# Minibinder substitutions against a Sel1 repeat family protein

The target is a Sel1 repeat family protein from Cupriavidus sp. USMAA2-4.

Target sequence: MAALWCQKGEGTAVDPERCAHWIERLQALADDGNLEAQWELSCMQRWGDIVSLDIRIANHWLERAAKGGYGEAQHLLAWYYQTGQYGYPVDLSKANAWYEKAFALGNPETLYLFALREFQDGKPTEAAIRLLKQAADKGFSQARYVLEDFGY

Starting binder: DEEREKKRESLQAIIKLIIRNYARTMDEVLEPDEDEDPSPEERRKIRRKILRLLFSLQSLLQTIYDFFAQ

Computed backbone of the complex, before any changes:
């Protein structure tokens, strides 16, 4: 509902006053520790969706969501440390630490990544199949496709 | 050297798998279950899903390359 007022058709909001109010409410939720709001603000600031692109603000909310246990934020933060993108240094130790946290929470994208690491000779091992099943059970379509392709 | 060749073949197979399954997943995101035009809120959610898939693809390819290329 509130997002309708912030639609960026030709680069202008449909209702700028209601859009600003919605954004303020979202920021208040994020300030109060709401992980989904923190993740949403991270996405908005990173891709310039509704608000101006600002990677420093995007990284602020990403890190708070990740520290709070939001698995998608942990996975993305791990990737940034792995690649050194968006103002992060390359730090494989931090990258692995964040991947492990996302994995421990059962984040389906992280489960899928770890399953692919368990392939041998281009085929899934038993460990890979177990991880793929866990990711598929959480609705991760790519894991389901892999299972179907190999007859599981 | 023979071990290195096996790792290279595994990498190529996994990359093909990732790309194929990415395409399948993108089709799911772009084919909504409803028969109606998506609302502005739904279009916004779809756009974020697409952007997330692009980051996921890039992340998976880089991580798998790094893991198997060592």
């Amino acid at each position: 509902m509130a997002a309708l007022w912030c639609q960026k058709g030709e680069g202008t909001a449909v209702d700028p006053e209601r859009c600003a109010h919605w954004i303020e409410r979202l920021q208040a939720l994020a300030d109060d520790g709401n992980l989904e709001a923190q993740w949403e603000l991270s996405c908005m600031q990173r891709w310039g969706d509704i608000v101006s692109l600002d990677i420093r603000i995007a990284n602020h909310w990403l890190e708070r969501a990740a520290k709070g246990g939001y698995g998608e934020a942990q996975h993305l933060l791990a990737w940034y440390y792995q690649t050194g993108q968006y103002g992060y240094p390359v730090d494989l130790s931090k990258a692995n630490a964040w991947y492990e946290k996302a994995f421990a929470l059962g984040n389906p994208e992280t489960l899928y990544l770890f399953a692919l690491r368990e392939f041998q000779d281009g085929k899934p091992t038993e460990a890979a199949i177990r991880l793929l099943k866990q990711a598929a059970d959480k609705g991760f379509s790519q894991a389901r496709y892999v299972l179907e392709d190999f007859g599981y | 050297d023979e071990e290195r060749e096996k790792k290279r073949e595994s990498l190529q197979a996994i990359i093909k798998l990732i790309i194929r399954n990415y395409a399948r997943t993108m089709d799911e995101v772009l084919e909504p279950d409803e028969d109606e035009d998506p609302s502005p809120e739904e279009r916004r959610k779809i756009r974020r899903k697409i952007l997330r898939l692009l980051f996921s693809l890039q992340s998976l390819l880089q991580t798998i390359y790094d893991f198997f290329a060592q």

All structures and changes in binding described here are computed predictions, not measurements.

## R24G and E41Q

R24 lies in the binder's first helix and E41 in its second; neither has assignable contacts, because the starting design cannot be placed reliably. The modelled interaction gets weaker. The mutant is also unplaced, so contacts offer no explanation.

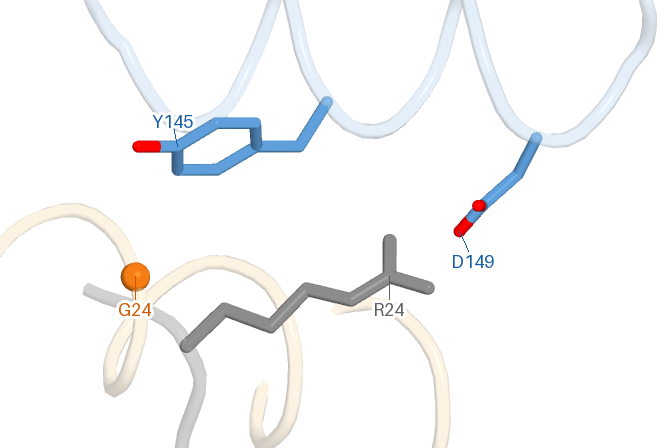
R24G near target Y145 and D149, with the old side chain gray, the new one orange and target residues blue. Dashes in these pictures mark polar contacts in a single prediction; a bond that most other predictions lack is treated as absent in the text.

## R20H, E28K and F67L

Again from the start, R20 and E28 change in helix 1 and F67 in helix 2, all without known partners. The predicted interaction weakens. No dependable pose emerges to show why.

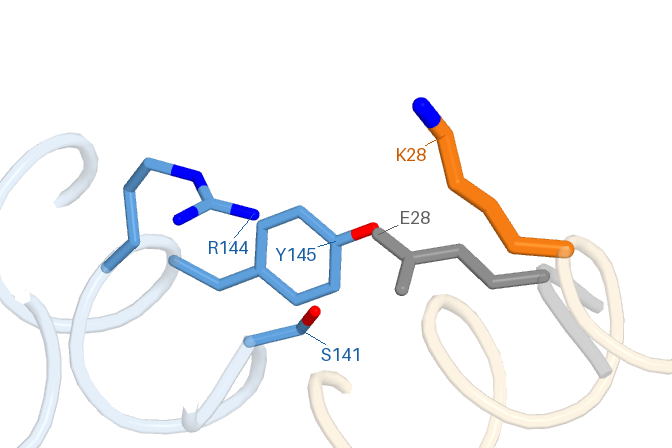
E28K near target S141, R144 and Y145.

## Y22F, L60P and Q62E

These substitutions alter Y22 in helix 1 and L60 and Q62 in helix 2 of the unplaced starting design. The result is a weaker modelled interaction. The pose stays uncertain, though proline may disrupt helix 2.

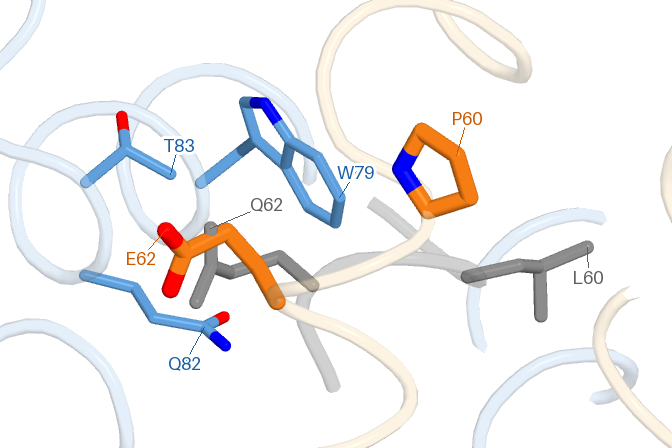
L60P and Q62E near target W79, Q82 and T83, with the old binder overlaid on the new pose.

## L51K and S56L

Both helix 2 positions lack defined contacts in the starting design. The modelled interaction gets stronger, and this mutant becomes the best design so far. It has a credible pose, with K51 against target W47 and L56 against target E109 and F140. Moving a hydrophobic side chain along the helix may help settle which face binds.

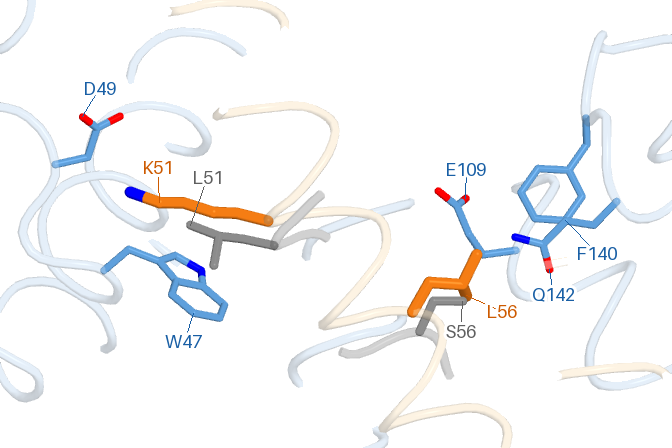
S56L and L51K near target W47, D49, E109, F140 and Q142.

## R8I, E28D and F67I

Binder R8 has no persistent contact, E28 forms a salt bridge with target R144 and a hydrogen bond to Y145, and F67 rests on target R117. Predicted binding weakens, and the mutant is dropped. The pose becomes uncertain, perhaps because the shorter aspartate or isoleucine cannot reach its partners.

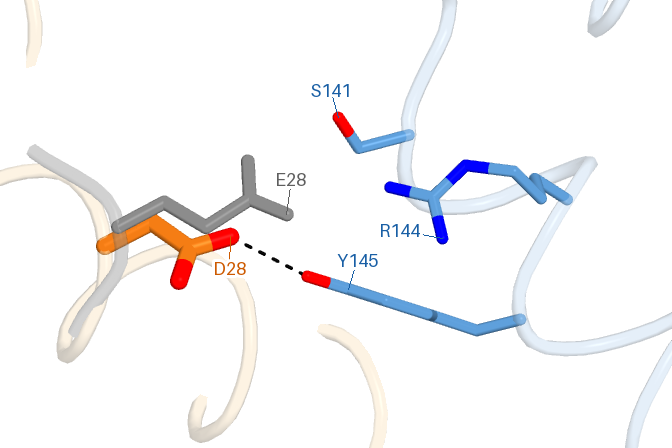
E28D near target S141, R144 and Y145.

## N21Y and E41Y

Binder N21 hydrogen-bonds to target Y112 and the Q142 backbone, and touches Q142 and Y145. Binder E41 bonds to the target's M1 backbone and touches L4. The modelled interaction gets much weaker. No reliable pose remains; a tyrosine may be too bulky for the enclosed position 21, although E41Y could contribute.

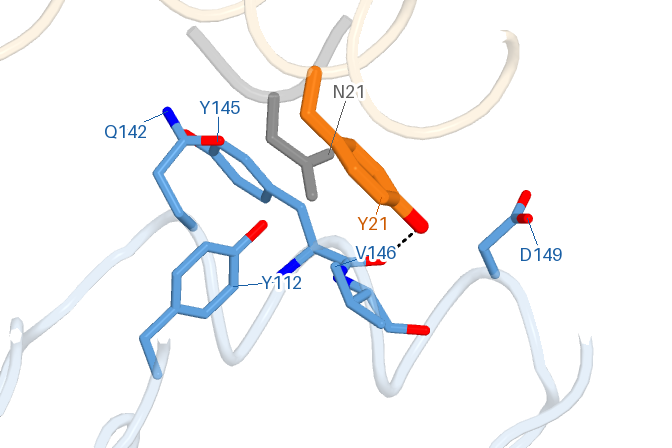
N21Y near target Y112, Q142, Y145, V146 and D149.

## P40D

Binder P40, at the start of helix 2, lies against target L4 and Q7. This single substitution greatly weakens the predicted interaction. The binder loses its defined placement, possibly because aspartate supplies neither proline's nonpolar surface nor its rigidity.

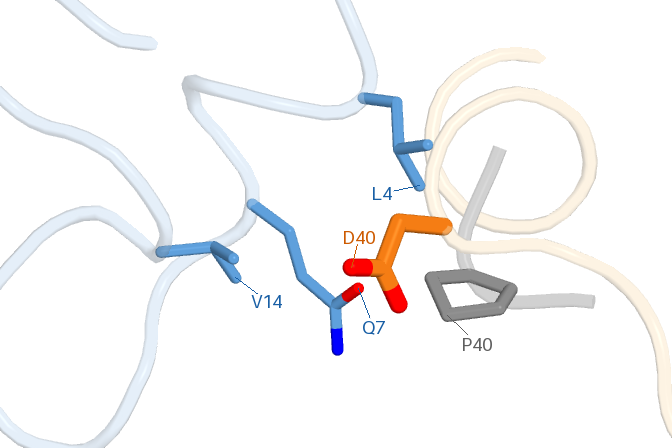
P40D near target L4, Q7 and V14, with the mutant overlaid on the earlier design's pose.

## T25A, K45R and F55D

Binder T25 grazes target Q142 and Y145, K45 has no lasting contact, and F55 presses against target L76 and W79. The modelled interaction strengthens, and all three substitutions are carried forward.

D55 hydrogen-bonds to target W47 and Y86, A25 sits on Q142, and R45 stays free. Binder R48 and R52 gain contact with W47, while L56 leaves target E109 and F140. Aspartate plausibly suits the ring NH and hydroxyl of its aromatic partners, but its effect is not isolated.

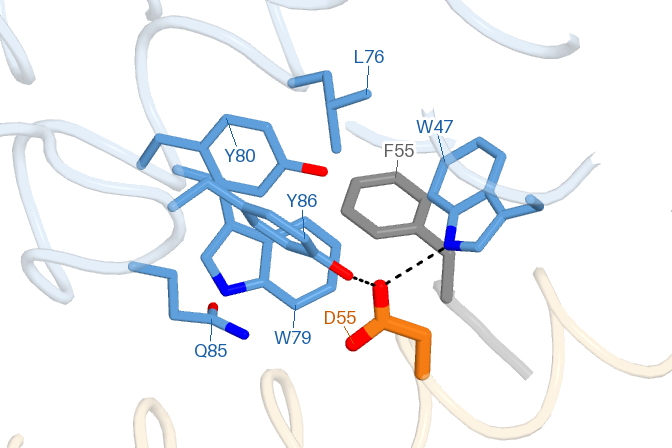
F55D near target W47, L76, W79, Y80, Q85 and Y86.

## Y22M, R43K and R52N

Binder Y22 touches target Q142, R43 has no regular partner, and R52 lies on target W47 while pairing with E72. The predicted interaction is far weaker, so the mutant is set aside. Its placement is uncertain. Asparagine lacks the reach and charge of R52, which may be part of the cause.

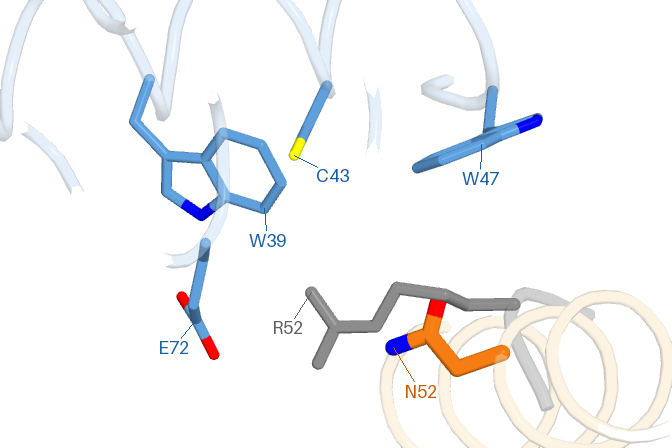
R52N near target W39, C43, W47 and E72.

## N21S

In the best design so far, binder N21 contacts only target Y145. Serine makes the modelled interaction stronger and is kept. S21 hydrogen-bonds to target Y112 and touches Q142. Together with the tyrosine mutant, this suggests a tight site suited to a small polar side chain.

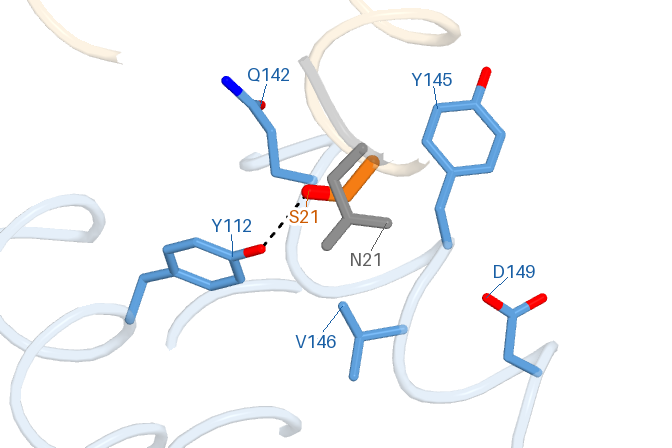
N21S near target Y112, Q142, Y145, V146 and D149.

## I18V and F68L

Binder I18 and F68 both touch target L116, and F68 also meets R117. Predicted binding gets weaker, and neither substitution is kept. V18 still reaches L116, but L68 has no stable contact and binder I64 loses L116 too. The smaller side chains probably leave this patch less well covered.

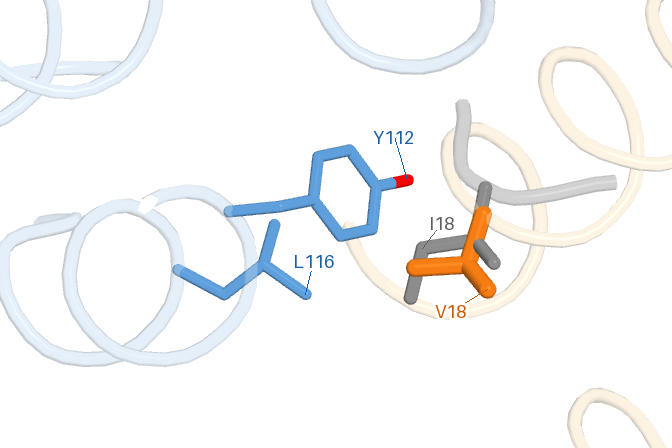
I18V near target Y112 and L116.

## A25L, R44S and I64V

Binder A25 sits on target Q142, R44 hydrogen-bonds to Q7 and touches D49, and I64 rests on L116. The modelled interaction weakens sharply, and the mutant is discarded.

L25 keeps Q142, S44 bonds to target D49 but loses Q7, and V64 only brushes L116. Binder I14 and E28 also lose contacts. Leucine may displace helix 1 while the two shorter residues loosen helix 2.

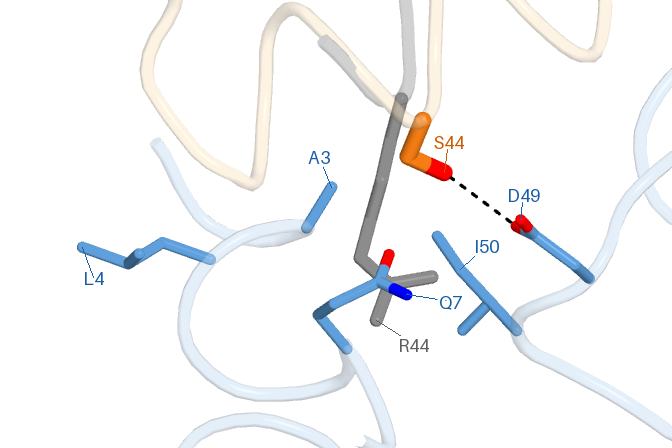
R44S near target A3, L4, Q7, D49 and I50.

## L17F, E28R and F67Y

Binder L17 nestles among target F119, V146, D149 and F150. E28 bonds to target S141, Y145 and R144, and F67 lies on R117. A much weaker predicted interaction rules this mutant out. It has no trustworthy pose; phenylalanine may overfill the pocket, and R28 would be expected to repel target R144.

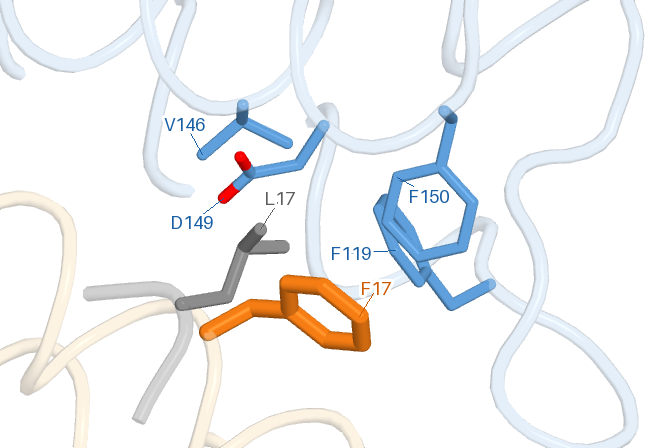
L17F near target F119, V146, D149 and F150.

## E28Y, K51I and S59H

Binder E28 holds the same polar network, K51 skims target W47, and S59 touches target W79. The modelled interaction gets weaker, leaving the best design so far unchanged.

I51 lies on W47 and H59 hydrogen-bonds to W79, but Y28 only grazes Y145, and binder D55 loses both hydrogen bonds. The lost polar contacts seem to outweigh the gains.

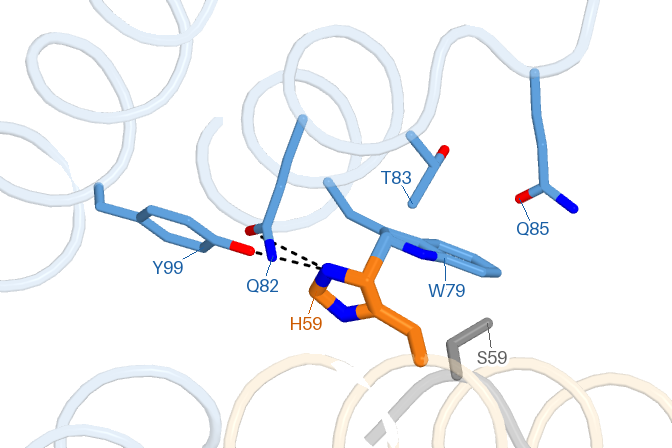
S59H near target W79, Q82, T83, Q85 and Y99.

## R44Q, L56M and T63Y

In helix 2, R44 contacts target Q7 and D49, L56 lightly touches L76 and E109, and T63 meets W79. The modelled interaction grows stronger, making this the best design so far.

Q44 touches target Q7 and I50 and hydrogen-bonds to D49, while M56 settles on L76 and W79. Y63 spans target W79, Q82 and L113 and bonds to R117. Fuller packing around W79 is a likely reason, though the three effects cannot be separated.

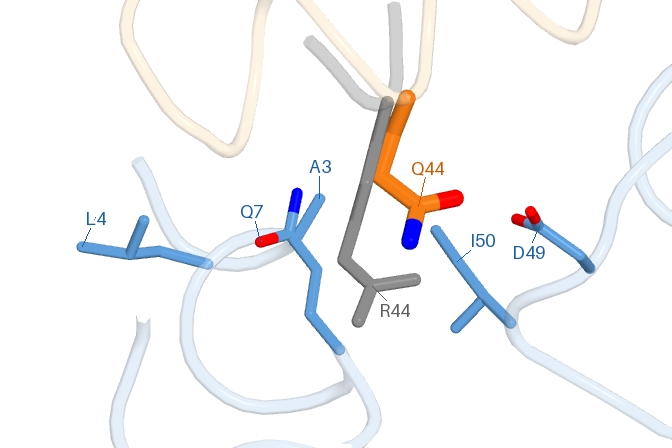
R44Q near target A3, L4, Q7, D49 and I50.

## Y22K, E28D and R48I

Binder Y22 rests on target Y112 and Q142, and E28 bonds to S141, R144 and Y145. Binder R48 pairs with target E40 and lies across M44, W47 and G48. The predicted interaction becomes much weaker, and the mutant is not retained.

K22 bonds to Q142, D28 keeps only Y145, and I48 touches target C43 and W47. Both salt bridges disappear and helix 1 loses further contacts, which probably explains much of the decline.

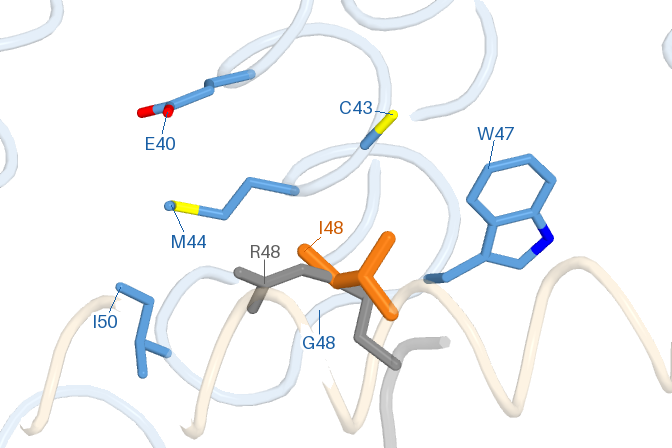
R48I near target E40, C43, M44, W47, G48 and I50.

## K51P

Binder K51 lies against target W47. With proline, the modelled interaction gets weaker, so lysine stays. P51 still touches W47, and contacts elsewhere are both gained and lost, giving no clear explanation. A mid-helix proline may distort the backbone.

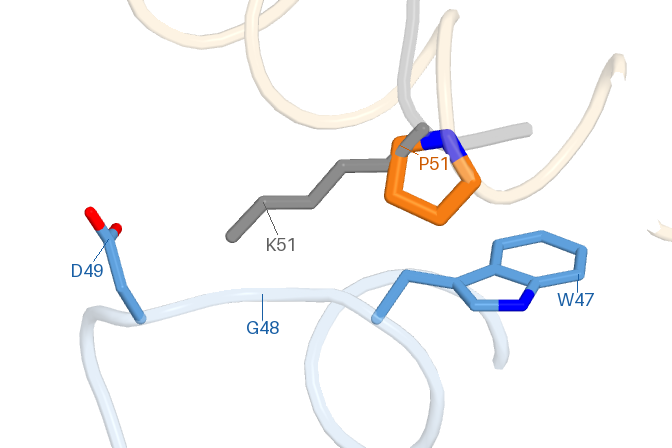
K51P near target W47, G48 and D49.

## R20K, Y22K and E41R

Binder R20 forms a salt bridge with target D149, Y22 covers Y112 and Q142, and E41 just reaches M1 and L4. Predicted binding is far weaker, and the mutant is rejected. Its pose is unresolved. Both mutants containing Y22K fare much worse, hinting that the ring matters, though neither isolates it.

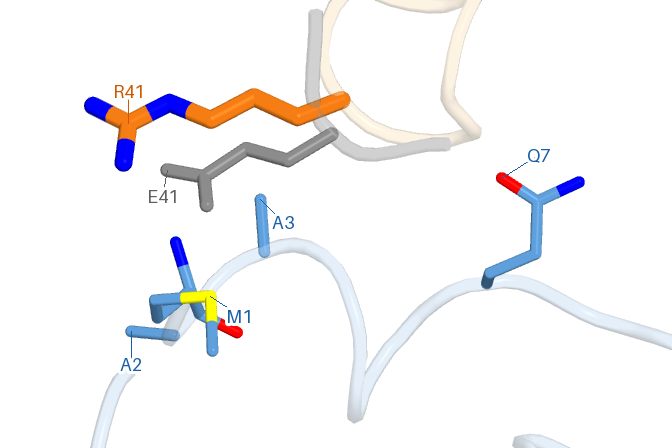
E41R near target M1, A2, A3 and Q7.

## The final design

The best design overall carries N21S, T25A, R44Q, K45R, L51K, F55D, S56M (by way of leucine) and T63Y. Its modelled interaction is much stronger than the starting design's, and its interface is confidently predicted.

Final binder: DEEREKKRESLQAIIKLIIRSYARAMDEVLEPDEDEDPSPEERQRIRRKIKRLLDMLQSLLQYIYDFFAQ

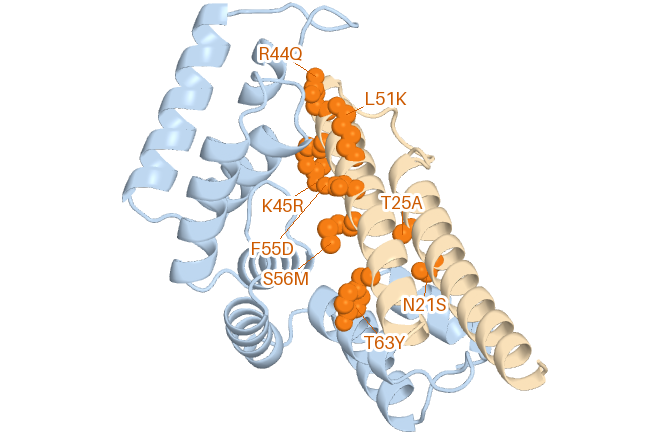
The final complex, with the target pale blue, the binder pale orange and side chains that differ from the start as orange spheres.

## What the predictions favor

On helix 1, the predictions favor aliphatic I14, L17 and I18 against the target's hydrophobic L116, F119, V146 and F150, with small S21 and A25 beside target Q142 and aromatic Y22 on Y112. Charges complement the nearby rim: binder R20 and R24 face target D149, and E28 reaches R144.

On helix 2, they favor long basic residues at 48, 51 and 52 around target W47, and a hydrogen-bond acceptor at 55 for W47 and Y86. Binder M56, L60 and Y63 cover target W79, while I64, F67 and F68 extend the packing over L116 and R117.

The predictions argue against replacing binder P40 with aspartate or putting proline inside helix 2. Bulk at 17, 21 or 25, smaller residues at 64, 67 or 68, and replacement of Y22 or E28 also look unfavorable, although that evidence comes from combined substitutions.